Target, the DUF2325 domain-containing protein of Siminovitchia terrae: MRSLLIVGADHLGIIPEKLSSLGFDEVLHINGRKAKMVKMSIPENTSYILVLTDYVNHNLSTMIKQRAKKQAIPIFYAKRSWCSIFKALKNIL

Starting antibody Fv: VH: EVKLVESGGGLVKPGGSLKLSCAASGFTVSSYEMSWVRQTADKRLEWVASIRDDGRTFYSGSVKGRFTISRDIARNILYLQMSSLRSEDTAMYYCARLSNSLSAFDYWGQGTLVTVSA VL: DVVVTQTPLSLPVSLGDQASISCRSSQSPDIEVAYKNLEWYLQKPGQSPKLLIYKTSNRASGVPDRFSGSGSGTDFTLKISRVEAEDLGVYYCFQFAKGLGTFGGGTKLEIK

In silico complex, binder last:
Amino acid sequence: MRSLLIVGADHLGIIPEKLSSLGFDEVLHINGRKAKMVKMSIPENTSYILVLTDYVNHNLSTMIKQRAKKQAIPIFYAKRSWCSIFKALKNIL
Amino acid sequence: EVKLVESGGGLVKPGGSLKLSCAASGFTVSSYEMSWVRQTADKRLEWVASIRDDGRTFYSGSVKGRFTISRDIARNILYLQMSSLRSEDTAMYYCARLSNSLSAFDYWGQGTLVTVSA
Amino acid sequence: DVVVTQTPLSLPVSLGDQASISCRSSQSPDIEVAYKNLEWYLQKPGQSPKLLIYKTSNRASGVPDRFSGSGSGTDFTLKISRVEAEDLGVYYCFQFAKGLGTFGGGTKLEIK
């Protein structure tokens, strides 16, 4: 079972539905403007992390990168567009 | 033609160890995500552990640090090494295969009973 | 921690009735569930669980069309349009929640 955590943007639109058709069983989302970053933890057994670089607070992006490294979770970066997201993720699909 | 047969269950005292086996036929265990799921006497089901086709392992919080899922690819066997057993670990243990296309447990074994009692 | 609540725990029916089973999960205030698959399993007495529904609404091979699944987010439903004797047993929902596989507590479908 494969879980993707998307970090960034306010709204994902149709992106989660498109990702579900590519074999993700769960798509989780952290809004790019979340205020309570200090209490947040990456869910245990998260398979992959995708950071939407054009819609994310810099401190949130830095914290997620540090926690992903600590938990050995693969992390990817894309702009909030389907083309960019698919290109970033295609090798794990 | 797909078949899963669990074995190795039995009676064990608290603090003891036990190793379960799941013999698979009709497919290659290393090509699928394989899981252990247990059922307690009250009929509740609990996911225990999984090993993905890439070899990454995942554990429920209740067994992490005490149980180890592994496989022998050459013999086509899935294992569950259980240590520091507790009465709460008493259950029927099932081996289950995750379908690559369905992303769901499409085949289950018959189960092997583990009883942890003083 | 994600809590999965399945209701009702016991569902007595007459043959030919419609049955409806609910599966609901809790959601963390900091992390939203944008998409989640849900599965349904049936365990008949003396048997191992068997897949009924995958990816929320798709019937597994050999499952009659009187079974239907629906839902999204944190709320999911299994419906049986006309209960037959072969449908009796315990139904479980299953979801991958925050990287952990979680079963619902089960719903026993039994004759009234």
């Amino acid at each position: 079972m494969r879980s993707l955590l998307i970090v960034g943007a306010d709204h994902l639109g149709i992106i989660p539905e498109k990702l579900s058709s590519l074999g993700f069983d769960e798509v989780l989302h952290i809004n790019g403007r979340k205020a309570k970053m200090v209490k947040m933890s990456i869910p245990e057994n998260t398979s992959y992390i995708l950071v939407l670089t054009d819609y994310v607070n810099h401190n949130l992006s830095t914290m997620i990168k540090q926690r992903a490294k600590k938990q050995a979770i693969p992390i990817f970066y894309a702009k909030r567009s389907w083309c960019s997201i698919f290109k970033a993720l295609k090798n794990i699909l | 033609e797909v078949k899963l047969v669990e074995s190795g269950g039995g009676l064990v005292k608290p603090g003891g160890s036990l190793k379960l086996s799941c013999a698979a036929s009709g497919f290659t265990v290393s090509s699928y995500e394989m899981s252990w799921v247990r059922q307690t006497a009250d009929k509740r089901l609990e996911w225990v552990a999984s090993i993905r086709d890439d070899g990454r392992t995942f554990y429920s919080g209740s067994v992490k640090g005490r149980f180890t899922i592994s496989r022998d690819i050459a013999r086509n066997i899935l294992y569950l090494q259980m240590s520091s057993l507790r009465s709460e670990d008493t259950a029927m243990y099932y081996c289950a295969r995750l379908s690559n296309s369905l992303s769901a447990f499409d085949y289950w074994g018959q189960g092997t009973l583990v009883t942890v009692s003083a | 921690d994600v809590v999965v609540t399945q209701t009702p725990l016991s569902l007595p029916v007459s043959l030919g009735d419609q049955a409806s089973i609910s599966c609901r999960s809790s959601q963390s205030p900091d992390i939203e569930v944008a998409y989640k698959n849900l599965e349904w399993y049936l365990q008949k007495p003396g048997q191992s669980p068997k897949l009924l529904i995958y990816k929320t609404s798709n019937r597994a091979s050999g499952v009659p069309d009187r079974f239907s699944g629906s839902g999204s987010g944190t709320d999911f439903t299994l419906k049986i349009s006309r209960v037959e004797a072969e449908d009796l047993g315990v139904y479980y929902c299953f979801q991958f929640a925050k990287g952990l596989g979680t079963f619902g507590g089960g719903t026993k479908l039994e004759i009234k």

The site centres on the target strand from E26 to I30, with D25 just before it, the amino-terminal M1, the helix residues P16 and S20, and the loop from P43 to S47. The light chain's CDR-L1 pairs backbone to backbone with D25, V27 and H29, while CDR-L3 and the heavy chain meet M1 and the loop.

Antibody residues carry H: or L: and are numbered sequentially along each chain; target residues have no prefix. All structures and effects described here come from a structure prediction model, and real binding may differ.

## Trial 1: H:R52L, L:Y35S

H:R52 lies near the similarly charged R2, and L:Y35 rests on S20, D25 and V27. The pair makes predicted binding weaker. The leucine finds no lasting contact. The serine keeps the backbone bond to V27, hydrogen-bonds to S20 and touches P16, but leaves D25, which also loses its bond from H:S103. Reduced coverage of D25 may outweigh any relief of repulsion.

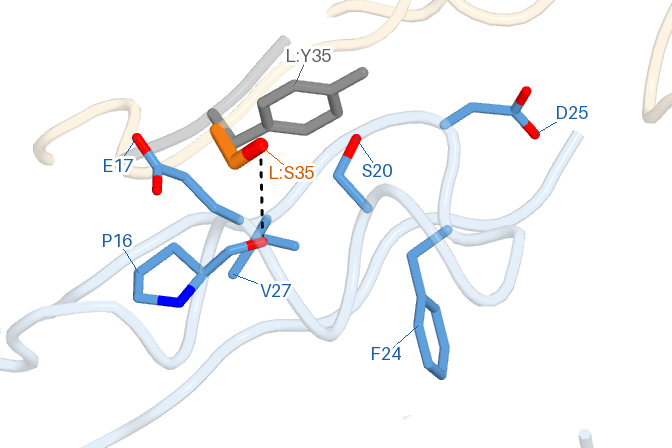
L:Y35S near S20, D25 and V27, with the old side chain gray, the new one orange and the target blue. Throughout, dashed lines are the polar contacts of just the one model drawn; the text goes by what most predictions agree on, which may be fewer bonds.

## Trial 2: L:I31N, L:V33L

L:I31 sits against L28, I30 and P43, and L:V33 against L28. The prediction for this pair is that binding falls sharply. No reliable pose emerges. A polar amide probably suits this nonpolar patch poorly, though the larger leucine may contribute.

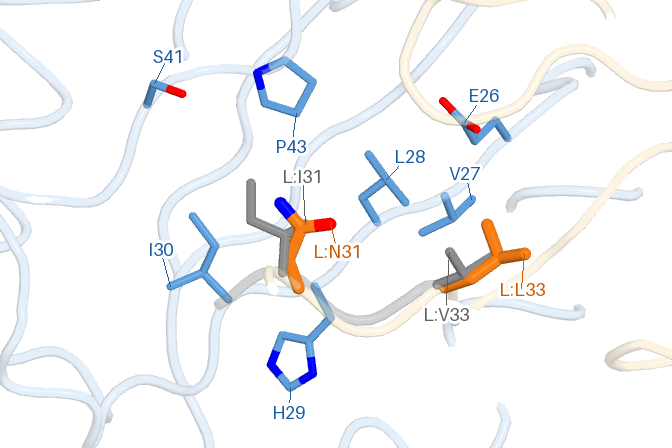
L:I31N and L:V33L near L28, I30 and P43.

## Trial 3: L:Y35M, L:K36S, L:N37L, L:G99S

L:Y35 covers S20, D25 and V27, L:K36 grazes D25 and E26, L:N37 bonds to D25, and the L:G99 backbone bonds to N45. When these substitutions enter the parent, predicted binding improves, and the variant becomes the new parent.

The flexible methionine adds F24 and E26, and the leucine keeps the backbone pairing with D25. L:S99 hydrogen-bonds to S3, T46 and E26, while L:S36 remains peripheral. Broader packing and new polar contacts could both help, but their shares cannot be separated.

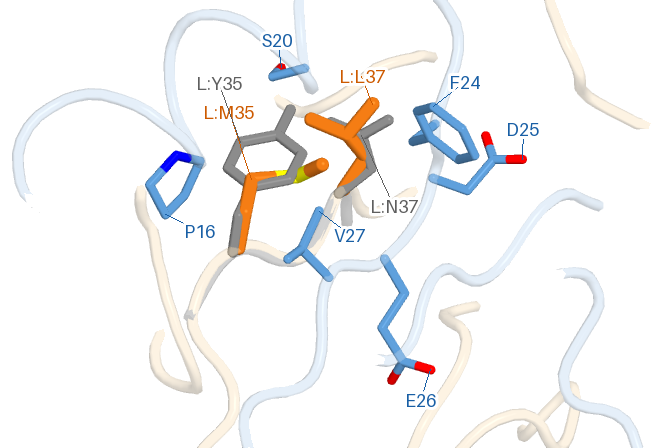
L:Y35M and L:N37L near S20, F24, D25 and V27.

## Trial 4: L:D30E, L:A34T, L:F96S, L:K98F

L:D30 touches M40, L:A34 fits against P16 and V27, L:F96 covers M1, D25 and E26, and the L:K98 backbone bonds to E26. Together the substitutions make expected binding much weaker. The model cannot place the antibody with confidence. A branched threonine may crowd the strand pairing, and serine gives up a broad aromatic surface.

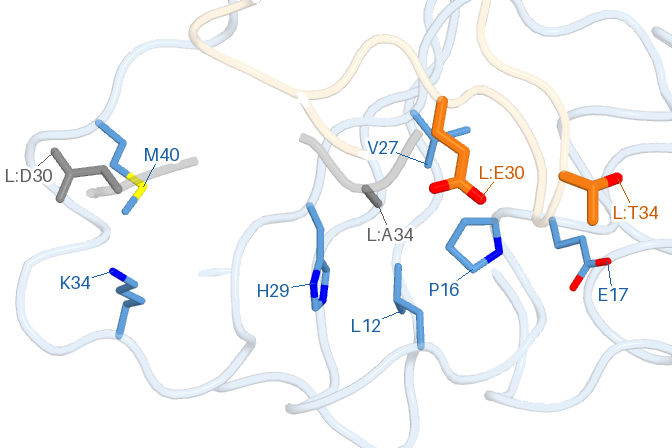
L:A34T and L:D30E near P16, V27 and M40.

## Trial 5: H:R52H, L:I31V, L:S36K, L:L37P

H:R52 neighbours R2, L:I31 fills the patch at L28, L:S36 skims D25 and E26, and L:L37 pairs with the D25 backbone. Here the model puts binding far down. The docking becomes uncertain. Proline is a plausible cause, since it lacks an amide hydrogen and restricts a backbone engaged in pairing.

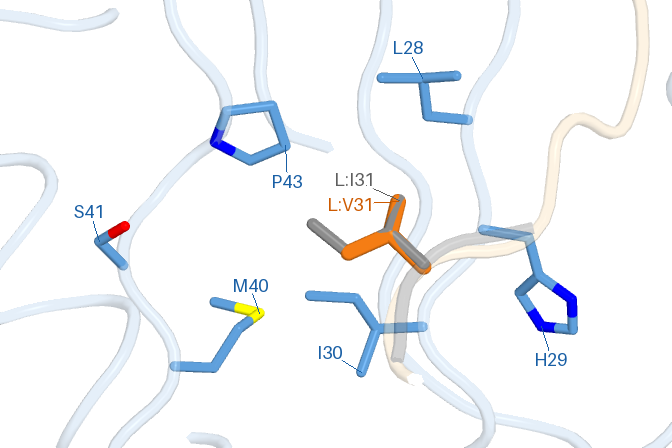
L:I31V near L28, I30 and P43.

## Trial 6: L:S36N, L:K98P

L:S36 hardly meets D25 and E26, whereas L:K98 bonds to E26 through its backbone. With both substitutions in the parent, modelled binding is greatly weakened. No dependable arrangement is found. Proline may disturb the loop shape that supports the E26 bond.

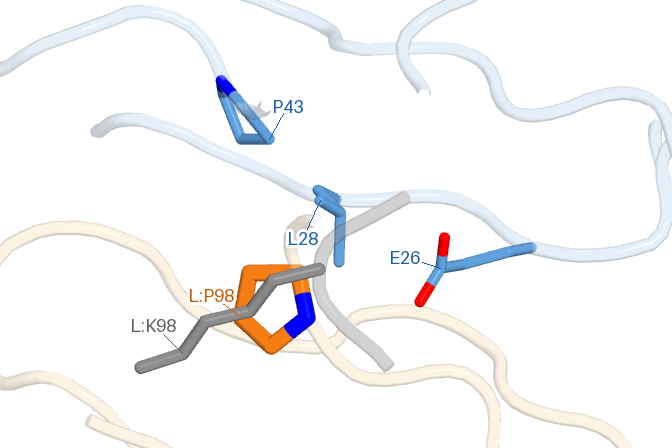
L:K98P near E26, L28 and P43.

## Trial 7: L:I31Q, L:F96W

L:I31 contacts L28, I30 and P43, and L:F96 contacts M1, D25 and E26. These substitutions make predicted binding weaker. Glutamine holds no steady contact, again suggesting that the patch prefers a nonpolar partner. Tryptophan keeps M1 and D25 but loses E26, and L:F94 leaves M1, so the larger ring may also be at fault.

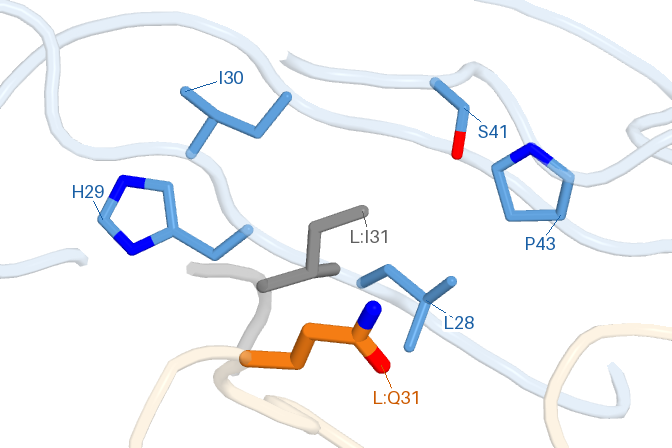
L:I31Q near L28, I30 and P43.

## Trial 8: H:L98G, H:S103E, L:S36N, L:L37Q

H:L98 leans on M1, H:S103 hydrogen-bonds to D25, L:S36 brushes D25 and E26, and L:L37 packs and pairs with D25. The forecast for this set is that binding goes down. Glycine abandons M1, glutamate brings negative charge beside D25, and glutamine retains only the backbone bond; each could be costly. L:N36 remains marginal in an intact pose, which points toward proline in trial 6.

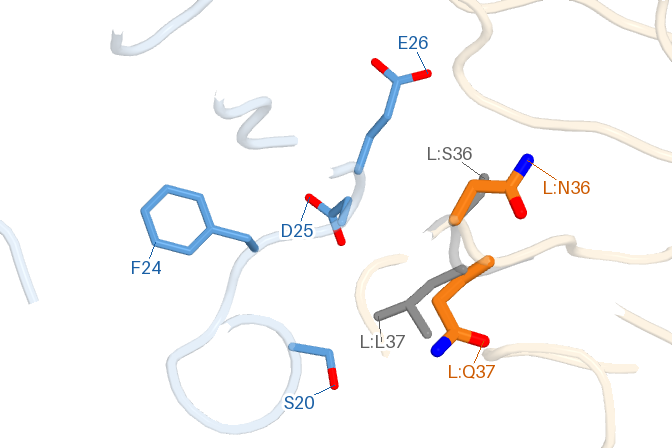
L:L37Q and L:S36N near D25 and E26.

## Trial 9: L:S99R, L:L100Q

L:S99 bonds to S3, T46 and E26 and rests on N45, which L:L100 only grazes. When the pair is introduced, predicted binding is severely weakened. The complex has no well-defined pose. Arginine is probably too long to reproduce the serine's short-range bonds.

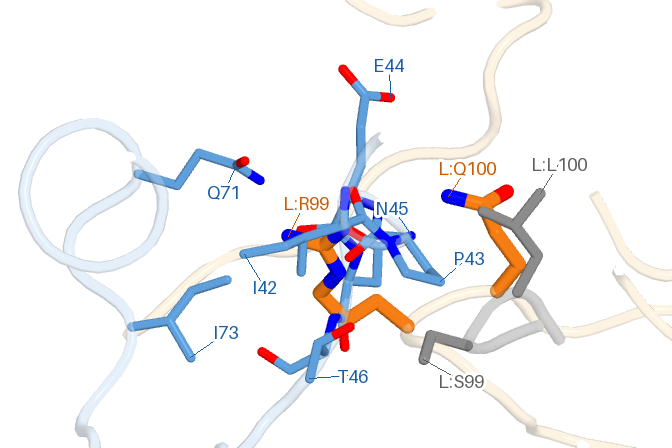
L:S99R and L:L100Q near E44, N45 and T46.

## Trial 10: H:Y59N, L:S99E

The H:Y59 backbone bonds to N45, and L:S99 links S3, E26 and T46. The substitutions make computed binding far weaker. The antibody's placement is unresolved. Glutamate adds bulk and a negative charge near E26, a likely mismatch, although the loss of the tyrosine may matter too.

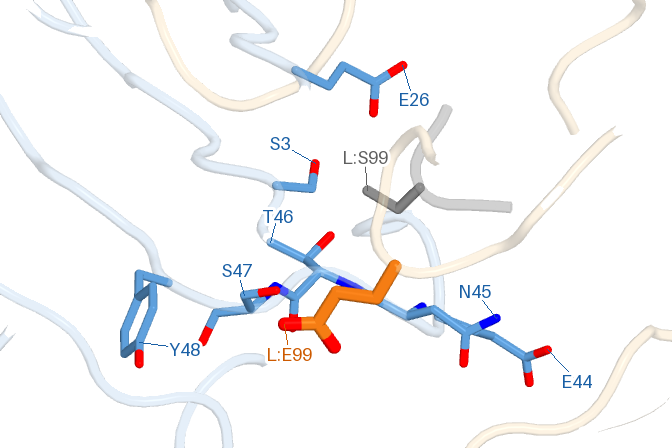
L:S99E near S3, E26, N45 and T46.

## Trial 11: L:M35Y, L:F96S

L:M35 spans S20 and F24 through V27, while L:F96 covers M1, D25 and E26. For this pair, expected binding drops steeply. No credible pose remains. Tyrosine at L:35 is compatible with the starting complex, so suspicion falls on L:F96S, shared with trial 4.

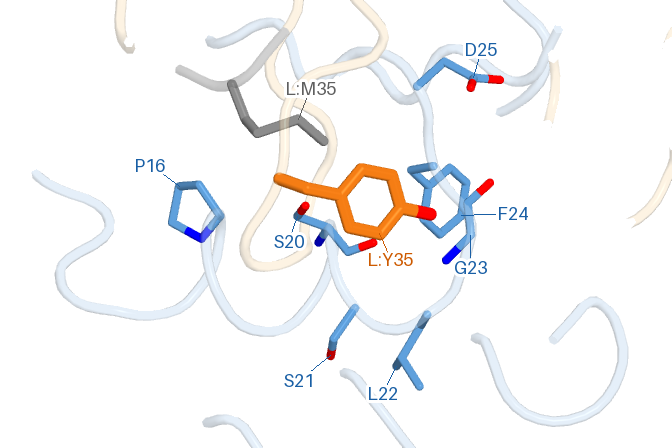
L:M35Y near S20, F24 and D25.

## Trial 12: H:S103N, L:S99R

H:S103 bonds to D25, and L:S99 to S3, E26 and T46. Introduced into the parent, the two substitutions weaken predicted binding. Asparagine touches D25 without the hydrogen bond, and arginine only brushes E44. The lost bonds probably explain the decline. Since a pose survives with arginine here, L:L100Q may have added to the damage in trial 9.

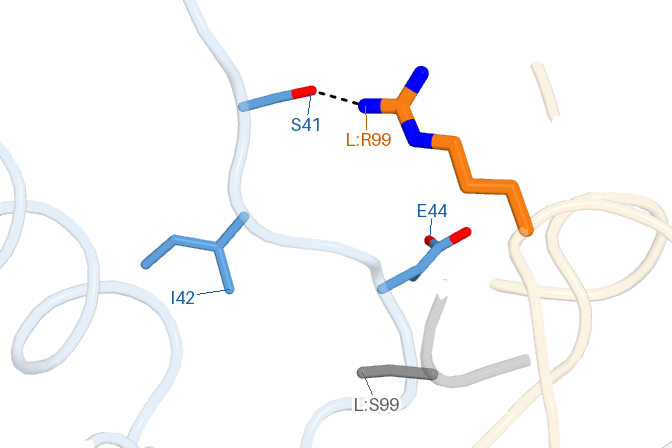
L:S99R near S41, I42 and E44.

## Trial 13: L:M35Y, L:K98Y

L:M35 lies across S20 and F24 through V27, and L:K98 contributes only its backbone bond to E26. The pair makes predicted binding stronger and is carried forward. L:Y98 keeps that bond and lays its ring on L28 and P43, the patch used by L:I31. L:Y35 gives up F24, so the added packing at L:98 is the likelier source of the gain.

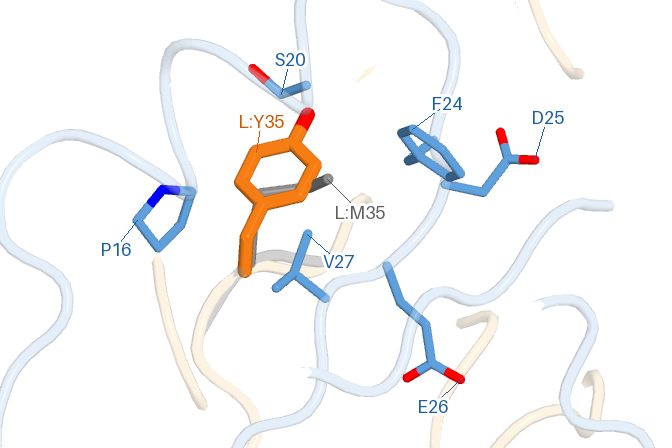
L:M35Y near S20, F24, D25 and V27.

## Trial 14: H:R52L, H:F58S, L:A34G, L:S99K

H:R52 sits near R2, H:F58 rests on N45, L:A34 meets P16 and V27, and L:S99 bonds to S3, E26, N45 and T46. The model's call is that binding is far down. It settles on no trustworthy pose. Serine and glycine remove packing surface, and lysine puts another long side chain at L:99; any of these could be responsible.

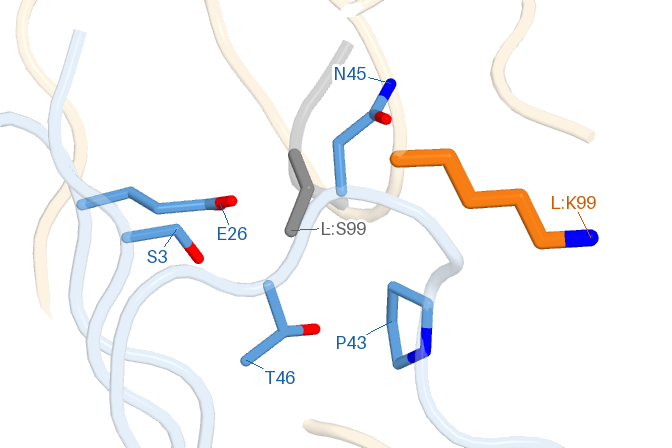
L:S99K near S3, E26, N45 and T46.

## Trial 15: L:E32D, L:Y35M

L:E32 pairs with the H29 backbone, and L:Y35 covers S20 and D25 through V27. When both substitutions enter the parent, predicted binding improves, and both are kept. Methionine now reaches P16 and F24 as well, plausibly fitting better between helix and strand. Aspartate preserves the pairing, and its contacts reveal no advantage. Elsewhere H:R52 and H:R56 gain bonds to Y48 and S47, while L:S99 loses those to S3 and T46.

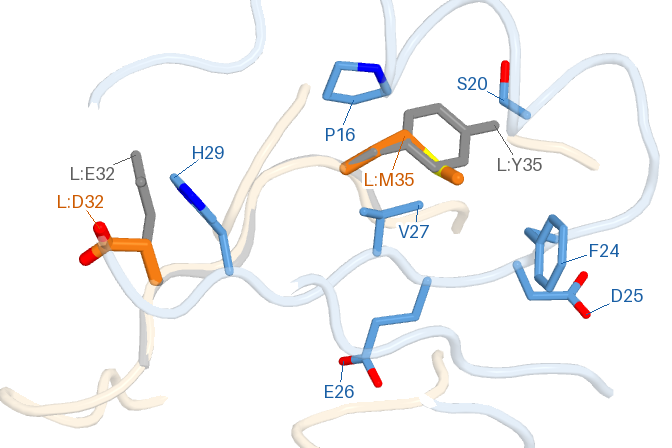
L:Y35M and L:E32D near P16, F24, V27 and H29.

## Trial 16: L:I31N, L:L37R

L:I31 lies on L28, I30 and P43, and L:L37 packs and pairs with D25. These substitutions make expected binding much weaker. No convincing complex forms in the model. Although arginine could in principle complement D25, asparagine at L:31 repeats the likely mismatch of trial 2.

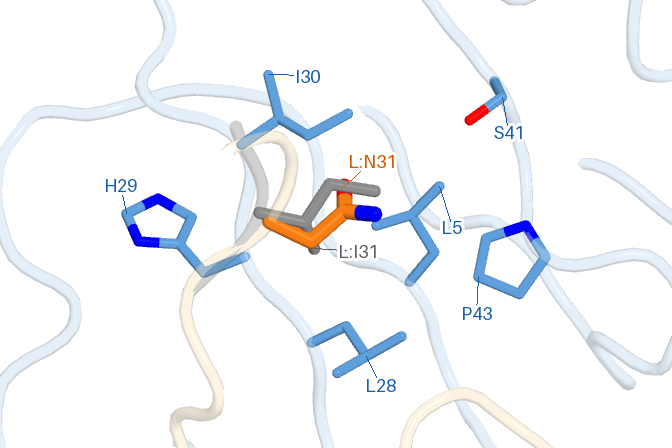
L:I31N near L28, I30 and P43.

## What the target favors

The best design is that of trial 15: VH: EVKLVESGGGLVKPGGSLKLSCAASGFTVSSYEMSWVRQTADKRLEWVASIRDDGRTFYSGSVKGRFTISRDIARNILYLQMSSLRSEDTAMYYCARLSNSLSAFDYWGQGTLVTVSA VL: DVVVTQTPLSLPVSLGDQASISCRSSQSPDIDVAMSLLEWYLQKPGQSPKLLIYKTSNRASGVPDRFSGSGSGTDFTLKISRVEAEDLGVYYCFQFAYSLGTFGGGTKLEIK

It carries L:E32D, L:Y35M, L:K36S, L:N37L, L:K98Y and L:G99S, has a confidently modelled interface, and is predicted to bind far better than the start.

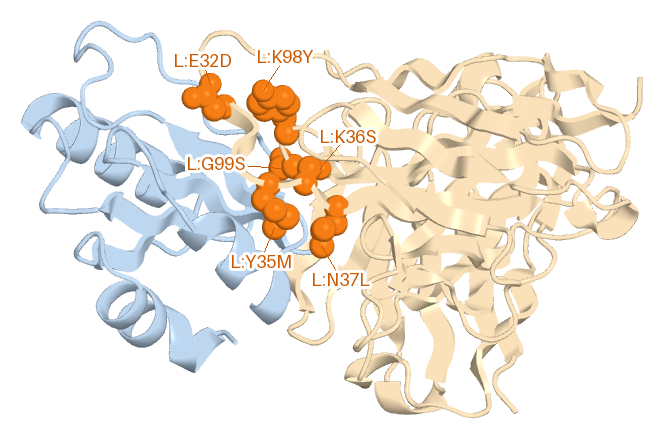
The final complex, with the target pale blue, the antibody pale orange and side chains that differ from the start as orange spheres.

The predictions favor a CDR-L1 backbone that pairs with H29, V27 and D25 through L:32, L:34, L:35 and L:37. Around it, they favor isoleucine at L:31 and tyrosine at L:98 over L28 and P43, a small alanine at L:34, and methionine at L:35 between helix and strand. Leucine at L:37 rests on D25, and L:F96 and H:L98 cover M1. Small polar serines suit L:99, beside E26 and N45, and H:103, beside D25.

They disfavor polar residues at L:31, serine at L:96, long charged side chains at L:99, proline at L:37 or L:98, and added negative charge near D25 or E26. Every trial combines substitutions, so each of these preferences remains an inference.